User: The target is a translation elongation factor IF5A C-terminal domain-containing protein from Scenedesmaceae.

Target sequence: MSMEARTEQFHTDAQRPKDKNTAKDIDKLRKFLFKNQAYRFTDRDQSHLFQAIQLYVTMYSSSPEPDSPALNLVEDALKLPFTVFTTGQKKSMLKWLDRLNGLEAAAAAGGKAASGTEQQQQYSVLDVTSDVAEVMNDEGETQQVQLAVCDPELVEALRRAFQAEQEVLVQLGTRHGKAAITKMTVQ

Starting minibinder: LLMRTTRSELLNPDNQEFLFRLVGIQAKKSGNKELFRQYRRIFRKHKRAIKAKASDDRIVEIMIELLELYQEIIDRSPGMKYGFSFQLIPD

Structure prediction before any mutation:
């Protein structure tokens, strides 16, 4: 069977409704991707493989399960060399990874997922400029905090610690509708 | 699972962004606070190196640190059935 026929068959198989064999079909696609990771796929073959992954992600997003086969497929596909999928396709897979991780956690927990409603999150300080501190939460999301709304003595300590290349963690609060640093810890 | 990659691929800003996002997601999923701390340190090193217009060698070194951290995250993850490793190959 030609590579063109094989990649097209994976896309065709992914178009079938979810059933008891779907996890096996996903495992076959996963193994195929790693067995052939050095192969130079054409744009058409690459699109068929990407579309097959997308269809499985859609299936398991619509019917979430603990230990999702689609999640495992996306995780493994993201380990492939940079030559297998385009940058845009990989960005889509990262979004799918985030979504599937959230759905798996919710499905596994039932109603017990949430203990993270606290505002006592710690943020890592990535950069300090004259006007702002750039910080990162536990999700890897960054935001800018205006230093003008923060305690000046705390801002000075932050600048000294950051210039000393120390690892700085902060807590955020709200002042007049804006995020403000309220506490600082140097590791 | 073996990722073969090149120096040019690691110097590509789009690939750098992708790898940081990927490793960050997996570091958080691991639930291991020390691994996530290591991720944050590497992220900060990278941001500083870019701002300082550091050499290509320095940038590649940081990206290798990130891939080594990813390998450790996968190795310590009970829910991940396959290991991860990487090899730097010629362009």
């Amino acid at each position: 069977m030609s590579m063109e026929a094989r990649t097209e068959q994976f896309h065709t198989d992914a178009q079938r409704p979810k059933d008891k064999n779907t996890a096996k079909d996903i495992d076959k696609l996963r193994k195929f991707l790693f067995k052939n990771q050095a192969y130079r796929f054409t744009d058409r073959d690459q699109s068929h493989l990407f579309q097959a992954i997308q269809l499985y992600v859609t299936m398991y997003s619509s019917s979430p399960e603990p230990d999702s086969p689609a999640l495992n497929l996306v995780e493994d596909a993201l380990k492939l060399p940079f030559t297998v999928f385009t940058t845009g396709q990989k960005k889509s897979m990262l979004k799918w990874l985030d979504r599937l991780n959230g759905l798996e956690a919710a499905a596994a927990a039932g109603g017990k997922a949430a203990s993270g409603t606290e505002q006592q999150q710690q943020y890592s300080v990535l950069d300090v400029t004259s006007d702002v501190a750039e910080v990162m939460n536990d999700e890897g999301e960054t935001q800018q905090v205006q230093l003008a709304v923060c305690d000046p003595e705390l801002v000075e300590a932050l600048r000294r610690a950051f210039q000393a290349e120390q690892e700085v963690l902060v807590q955020l609060g709200t002042r007049h509708g804006k995020a403000a640093i309220t506490k600082m810890t140097v590791q | 699972l073996l990722m073969r990659t090149t120096r040019s691929e690691l110097l590509n800003p789009d690939n750098q962004e992708f790898l940081f996002r990927l490793v960050g997601i997996q570091a958080k999923k691991s639930g291991n606070k020390e691994l996530f701390r290591q991720y944050r340190r590497i992220f900060r090193k990278h941001k500083r190196a870019i701002k300082a217009k550091a050499s290509d060698d320095r940038i590649v070194e940081i990206m290798i640190e990130l891939l080594e951290l990813y390998q450790e995250i996968i190795d310590r993850s009970p829910g991940m059935k396959y290991g991860f490793s990487f090899q730097l190959i010629p362009d």

Expert: Every structure and binding outcome here is computed, not measured.

User: Binder E9 rests on target F82, and R40 contacts target S124, M136 and D138. Would E to L at position 9 and R to Y at 40 improve the binder?

Expert: Probably not; it looks far worse. The pose shifts, L9 only grazes F82, and Y40 meets target L126 and F162. Losing the salt bridge to D138 may contribute.

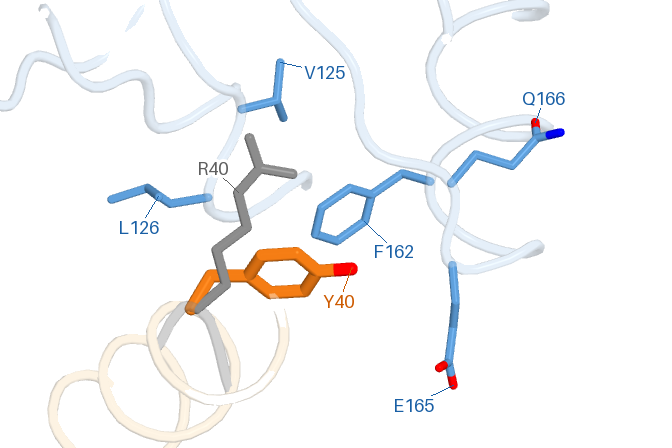
R to Y at 40 near target L126 and F162, with old side chains gray, new ones orange and target residues blue. These views use one predicted model apiece and draw its polar contacts as dashes; only those that persist from model to model count as bonds in the text.

User: Binder R4 grazes target P81, and F43 lies against L126 and M136. Is binding better or worse after R to Q at 4 and F to H at 43?

Expert: Better, by prediction, making this the best design so far. Q4 still grazes P81, H43 keeps M136, and binder Y39 and K47 gain hydrogen bonds to the target backbone. A smaller, polar ring may suit this partly acidic surface.

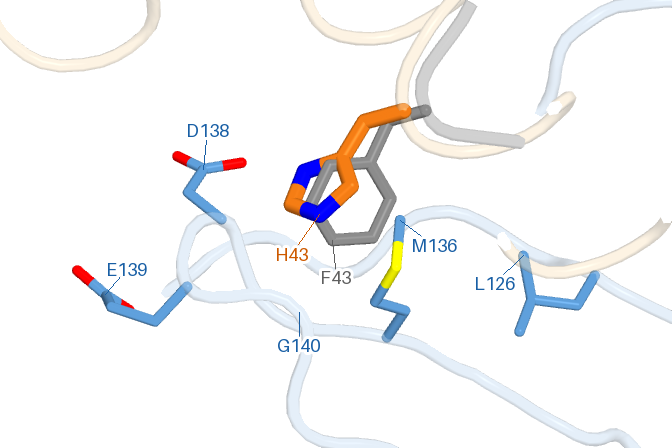
F to H at 43 near target L126 and M136.

User: Binder E9 touches target F82, K51 pairs with D127 and E134, and F84 touches K79. How does E to F at 9, K to L at 51 and F to I at 84 compare with the best design so far?

Expert: It is predicted to fall far short. In a shifted pose, F9 retains F82, but I84 hardly reaches K79. Uncharged L51 loses the salt bridges, a plausible cost.

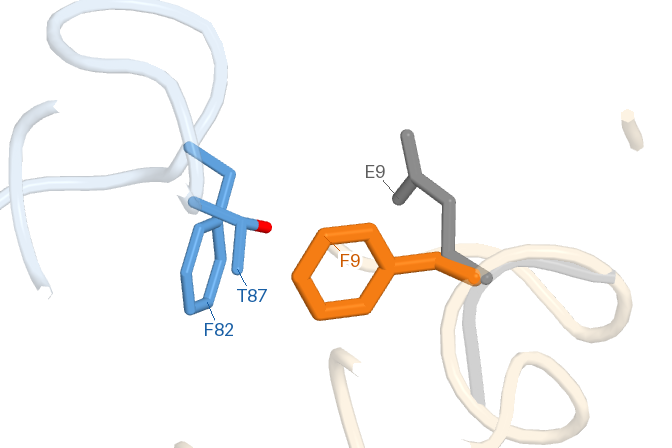
E to F at 9 near target F82 and T87.

User: Binder K29 contacts target E75, N101 and E104; R44 contacts L126 and E167. Do K to E at 29 and R to Q at 44 reduce binding?

Expert: Yes, sharply, in the prediction. E29 keeps only N101, and Q44 touches S124 and L126. Both lose salt bridges, suggesting these acidic patches favor positive partners.

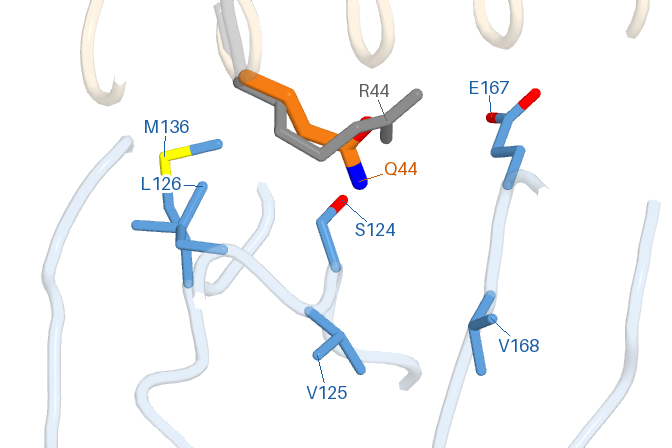
R to Q at 44 near target S124, L126 and E167.

User: Binder I25 touches target L97, and Y82 meets R30, D76 and K79. Would I to W at 25 and Y to H at 82 help?

Expert: Probably not; it looks worse. H82 hydrogen-bonds to D76, and W25 spreads across target L94, L97, D98 and N101. Its bulk may displace binder F18 and L22, which lose L94.

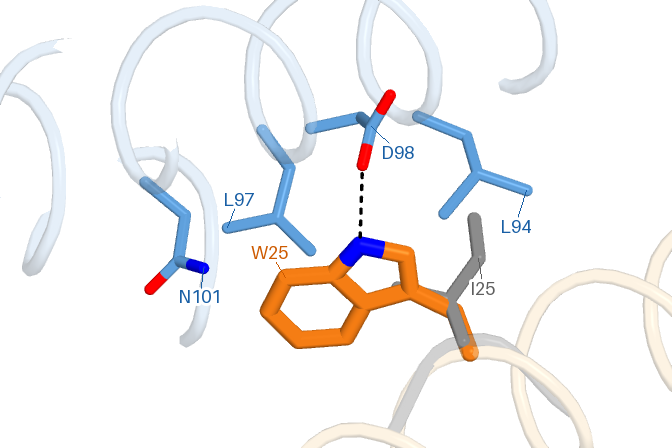
I to W at 25 near target L94, L97, D98 and N101.

User: Binder N15 touches target F82, R41 grazes E167, and K51 pairs with D127 and E134. Better or worse after N to F at 15, R to Y at 41 and K to R at 51?

Expert: Much worse, the prediction says, with a different pose. F15 keeps F82, but Y41 and R51 find no steady partner. Retaining the charge at 51 does not guarantee its salt bridges.

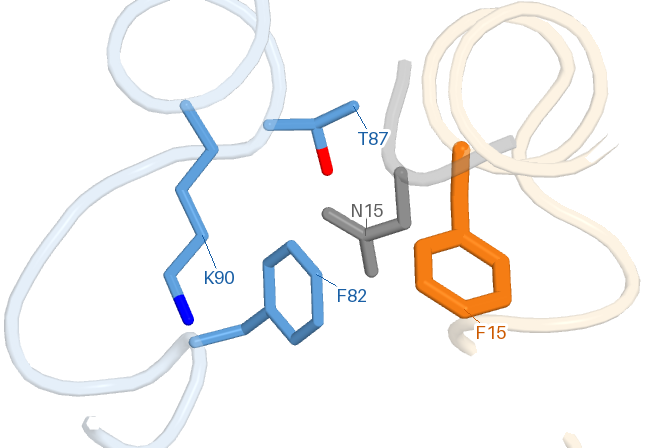
N to F at 15 near target F82, T87 and K90.

User: Binder R37 pairs with target E167, and R40 with D138 while touching L169. How does R to S at 37 with R to M at 40 compare?

Expert: Its predicted affinity falls short of the best design so far. S37 scarcely reaches E167, and M40 lies against S124, L126 and M136. Nonpolar contact seemingly cannot repay the lost salt bridges.

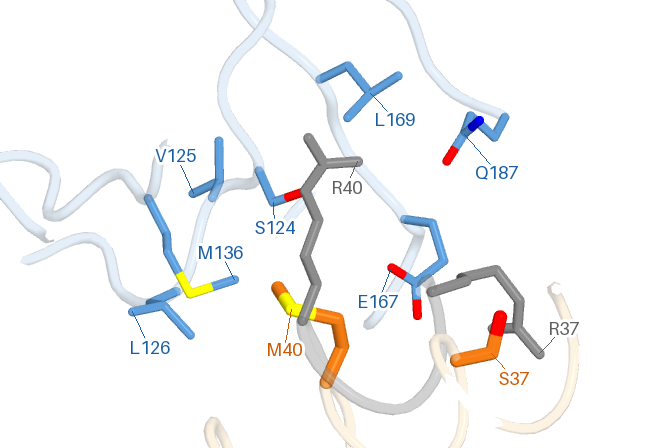
R to S at 37 and R to M at 40 near target L126, M136 and E167.

User: Binder Y70 grazes target K79, and M80 grazes E75. Do Y to F at 70 and M to N at 80 reduce binding?

Expert: No, predicted binding increases, so both carry forward. N80 lightly touches E75 and K79, while F70 and binder I74 settle against K79. Dropping the hydroxyl may help the ring nestle against that lysine's hydrocarbon stem.

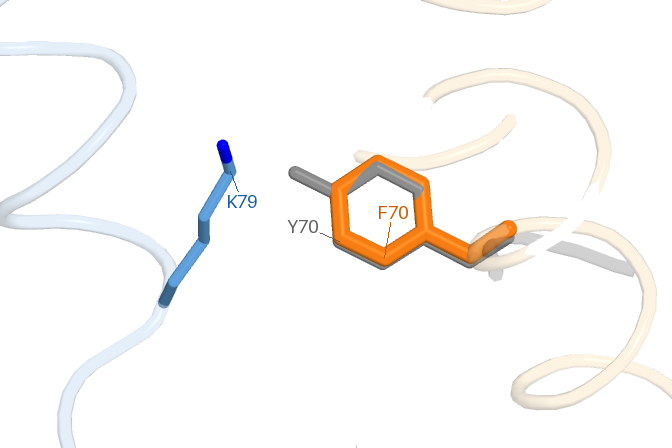
Y to F at 70 beside target K79.

User: Binder L2 grazes target Q37, Y39 hydrogen-bonds to D138's backbone, and D75 has no steady partner. Would L to N at 2, Y to F at 39 and D to R at 75 help?

Expert: Probably, yes; this becomes the best design so far. The pose shifts, N2's backbone hydrogen-bonds to Q37, F39 meets target L126, and R75 remains unpartnered. Binder D14 and E17 gain salt bridges to target K91. The new fit may explain the gain, but no single replacement can be credited.

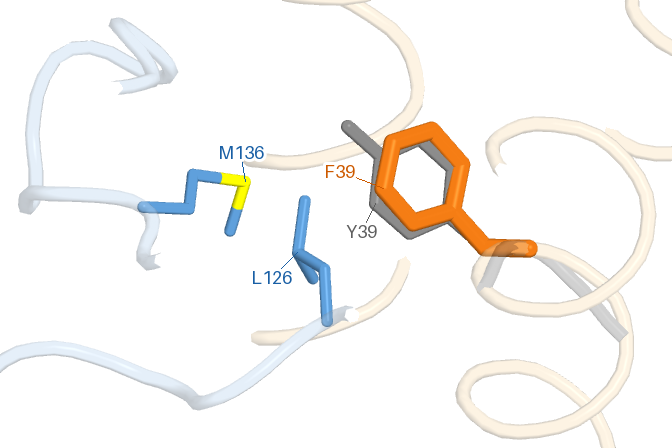
Y to F at 39 near target L126 and M136.

User: Binder I25 now touches target L97, E139 and G140, and Y82 rests on R30 and F34. Better or worse after I to V at 25 and Y to E at 82?

Expert: Worse, apparently, in the model. V25 keeps only E139, and E82 pairs with R30 but loses F34. Reduced nonpolar contact may outweigh that salt bridge.

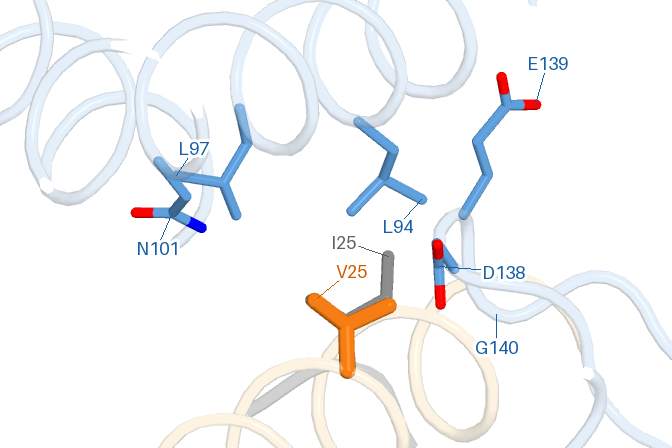
I to V at 25 near target L97, E139 and G140.

User: Binder N2's backbone bonds to target Q37, and F70 touches K79. How does N to H at 2 with F to I at 70 compare?

Expert: It trails the best design so far badly in predicted affinity. H2 keeps the backbone bond, whereas I70 loses K79, as does binder L1. The missing ring is the likelier cause.

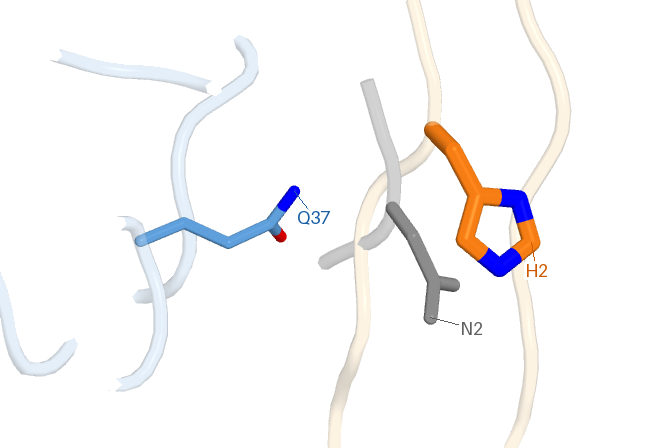
N to H at 2 beside target Q37.

User: Binder L1 touches target F34, D76 and K79, Q4 grazes A38 and P81, and I74 touches K79. Do L to F at 1, Q to D at 4 and I to V at 74 reduce binding?

Expert: No, predicted binding holds, though the variant is not kept. F1 adds target L33 and L80, D4 grazes P81, and V74 retains K79. Losses elsewhere may offset the added contact.

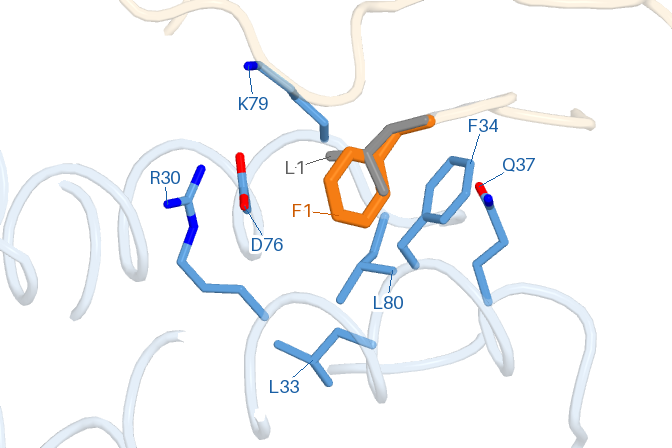
L to F at 1 near target L33, F34, K79 and L80.

User: Binder K33 grazes target E167 and Q187. Would K to A at 33, again with I to V at 74, help?

Expert: Probably not; it looks unchanged and is set aside. A33 grazes E167 and V74 keeps K79, suggesting that neither position needs the longer side chain.

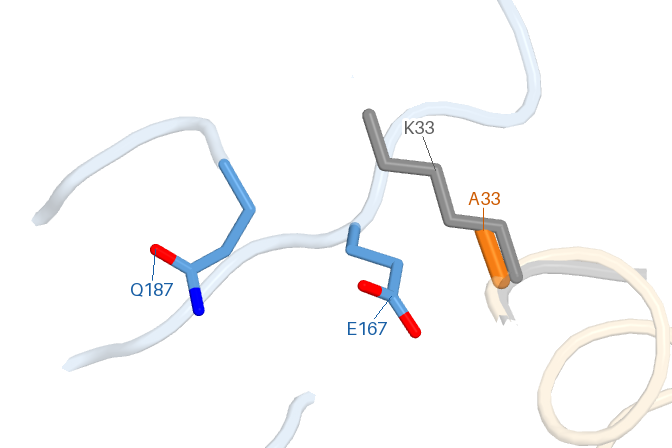
K to A at 33 near target E167 and Q187.

User: Binder L19 touches target F82, and R40 now reaches L126, F162 and Q166's backbone. Better or worse after L to Q at 19 and R to H at 40?

Expert: Far worse, by prediction. The pose shifts, Q19 loses F82, and H40 instead hydrogen-bonds to target S124. Both leucine's hydrophobicity and arginine's reach may be missed.

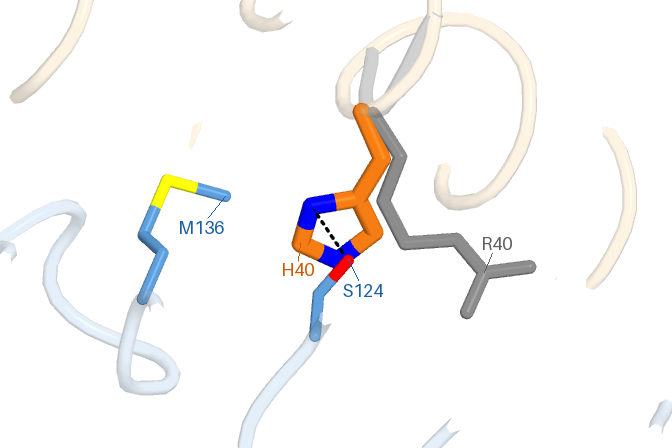
R to H at 40 near target S124 and M136.

User: Binder L19 sits on target F82, and G83 grazes K79. How does L to W at 19 with G to Q at 83 compare?

Expert: It is expected to bind less well than the best design so far. W19 keeps F82, Q83 has no steady partner, and binder L1 loses target D76 and K79. Added bulk may unsettle this region.

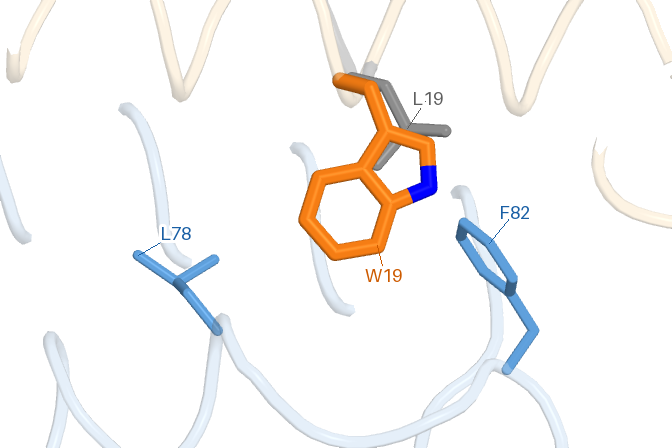
L to W at 19 near target L78 and F82.

User: Binder N2 bonds to target Q37, Q4 grazes A38 and P81, and H43 touches L126 and E134. Do N to L at 2, Q to L at 4 and H to F at 43 reduce binding?

Expert: Yes, predicted binding drops. L2 keeps the backbone bond, L4 stays peripheral, and F43 adds target T142. These contacts don't explain the drop, though it fits the earlier gain with histidine.

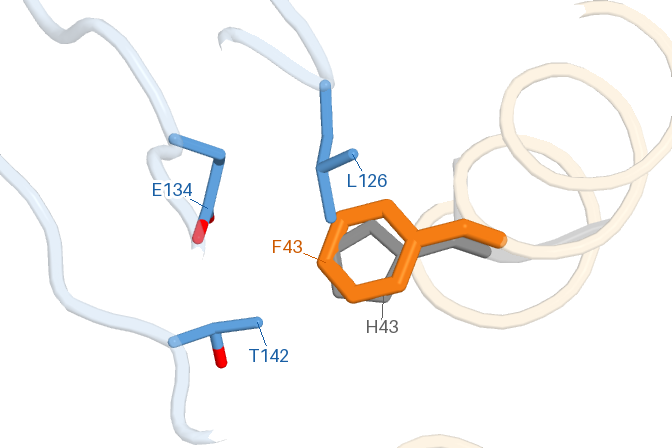
H to F at 43 near target L126, E134 and T142.

User: Binder E9 touches target F82, Q26 grazes E75 and L97, and Y82 rests on R30 and F34. Would E to S at 9, Q to I at 26 and Y to E at 82 help?

Expert: Probably not; it looks far worse. S9 hardly reaches F82, I26 has no steady partner, and E82 sits near target D76, where like charges may repel. Binder L22 and I25 also lose hydrophobic contacts.

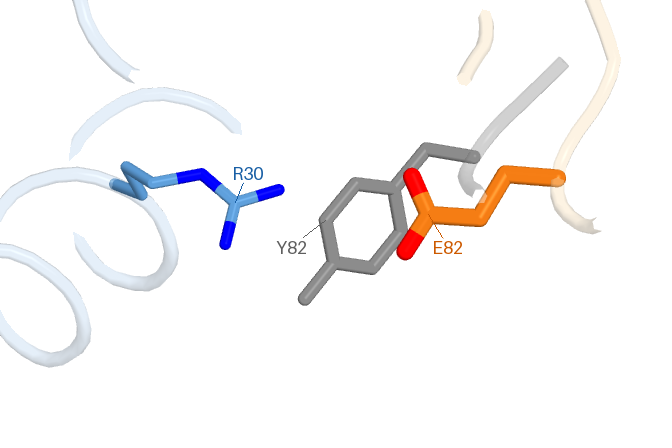
Y to E at 82 near target R30.

User: Which design is best overall?

Expert: The one carrying N2, Q4, F39, H43, F70, R75 and N80, predicted to bind far better than the start, with a confidently modelled interface.

Final sequence: LNMQTTRSELLNPDNQEFLFRLVGIQAKKSGNKELFRQFRRIHRKHKRAIKAKASDDRIVEIMIELLELFQEIIRRSPGNKYGFSFQLIPD

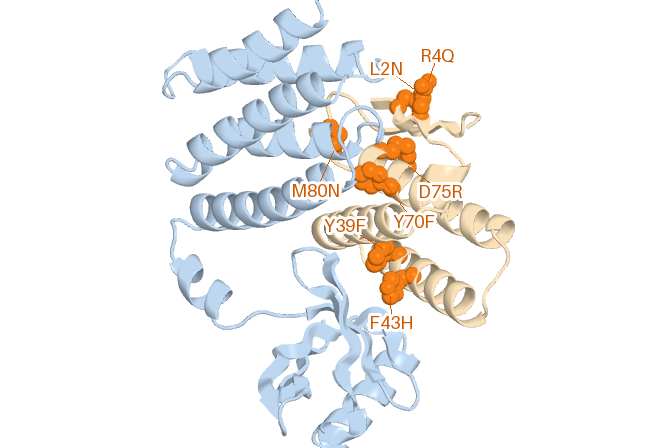
The final complex, target pale blue and binder pale orange, with changed side chains as orange spheres.

User: What does this target want from a binder?

Expert: The predictions favor hydrophobic binder residues F18, L19, L22 and I25 against target L78, F82, L94 and L97. Binder L1, M3, F70, I74 and F84 surround target K79, with Y82 on nearby R30 and F34. Binder F36, F39 and H43 cover target L126.

They also favor complementary charge: binder D14 and E17 for target K91, and K28, K29, R41 and K47 for target D138, E75, E165 and E134.

Every variant replacing binder E9, L19, I25, R40, K51 or Y82 is predicted to bind worse, though always with accompanying replacements. The predictions argue against stripping positive charge from the acid-facing helices, adding tryptophan at 19 or 25, or removing the ring at 70.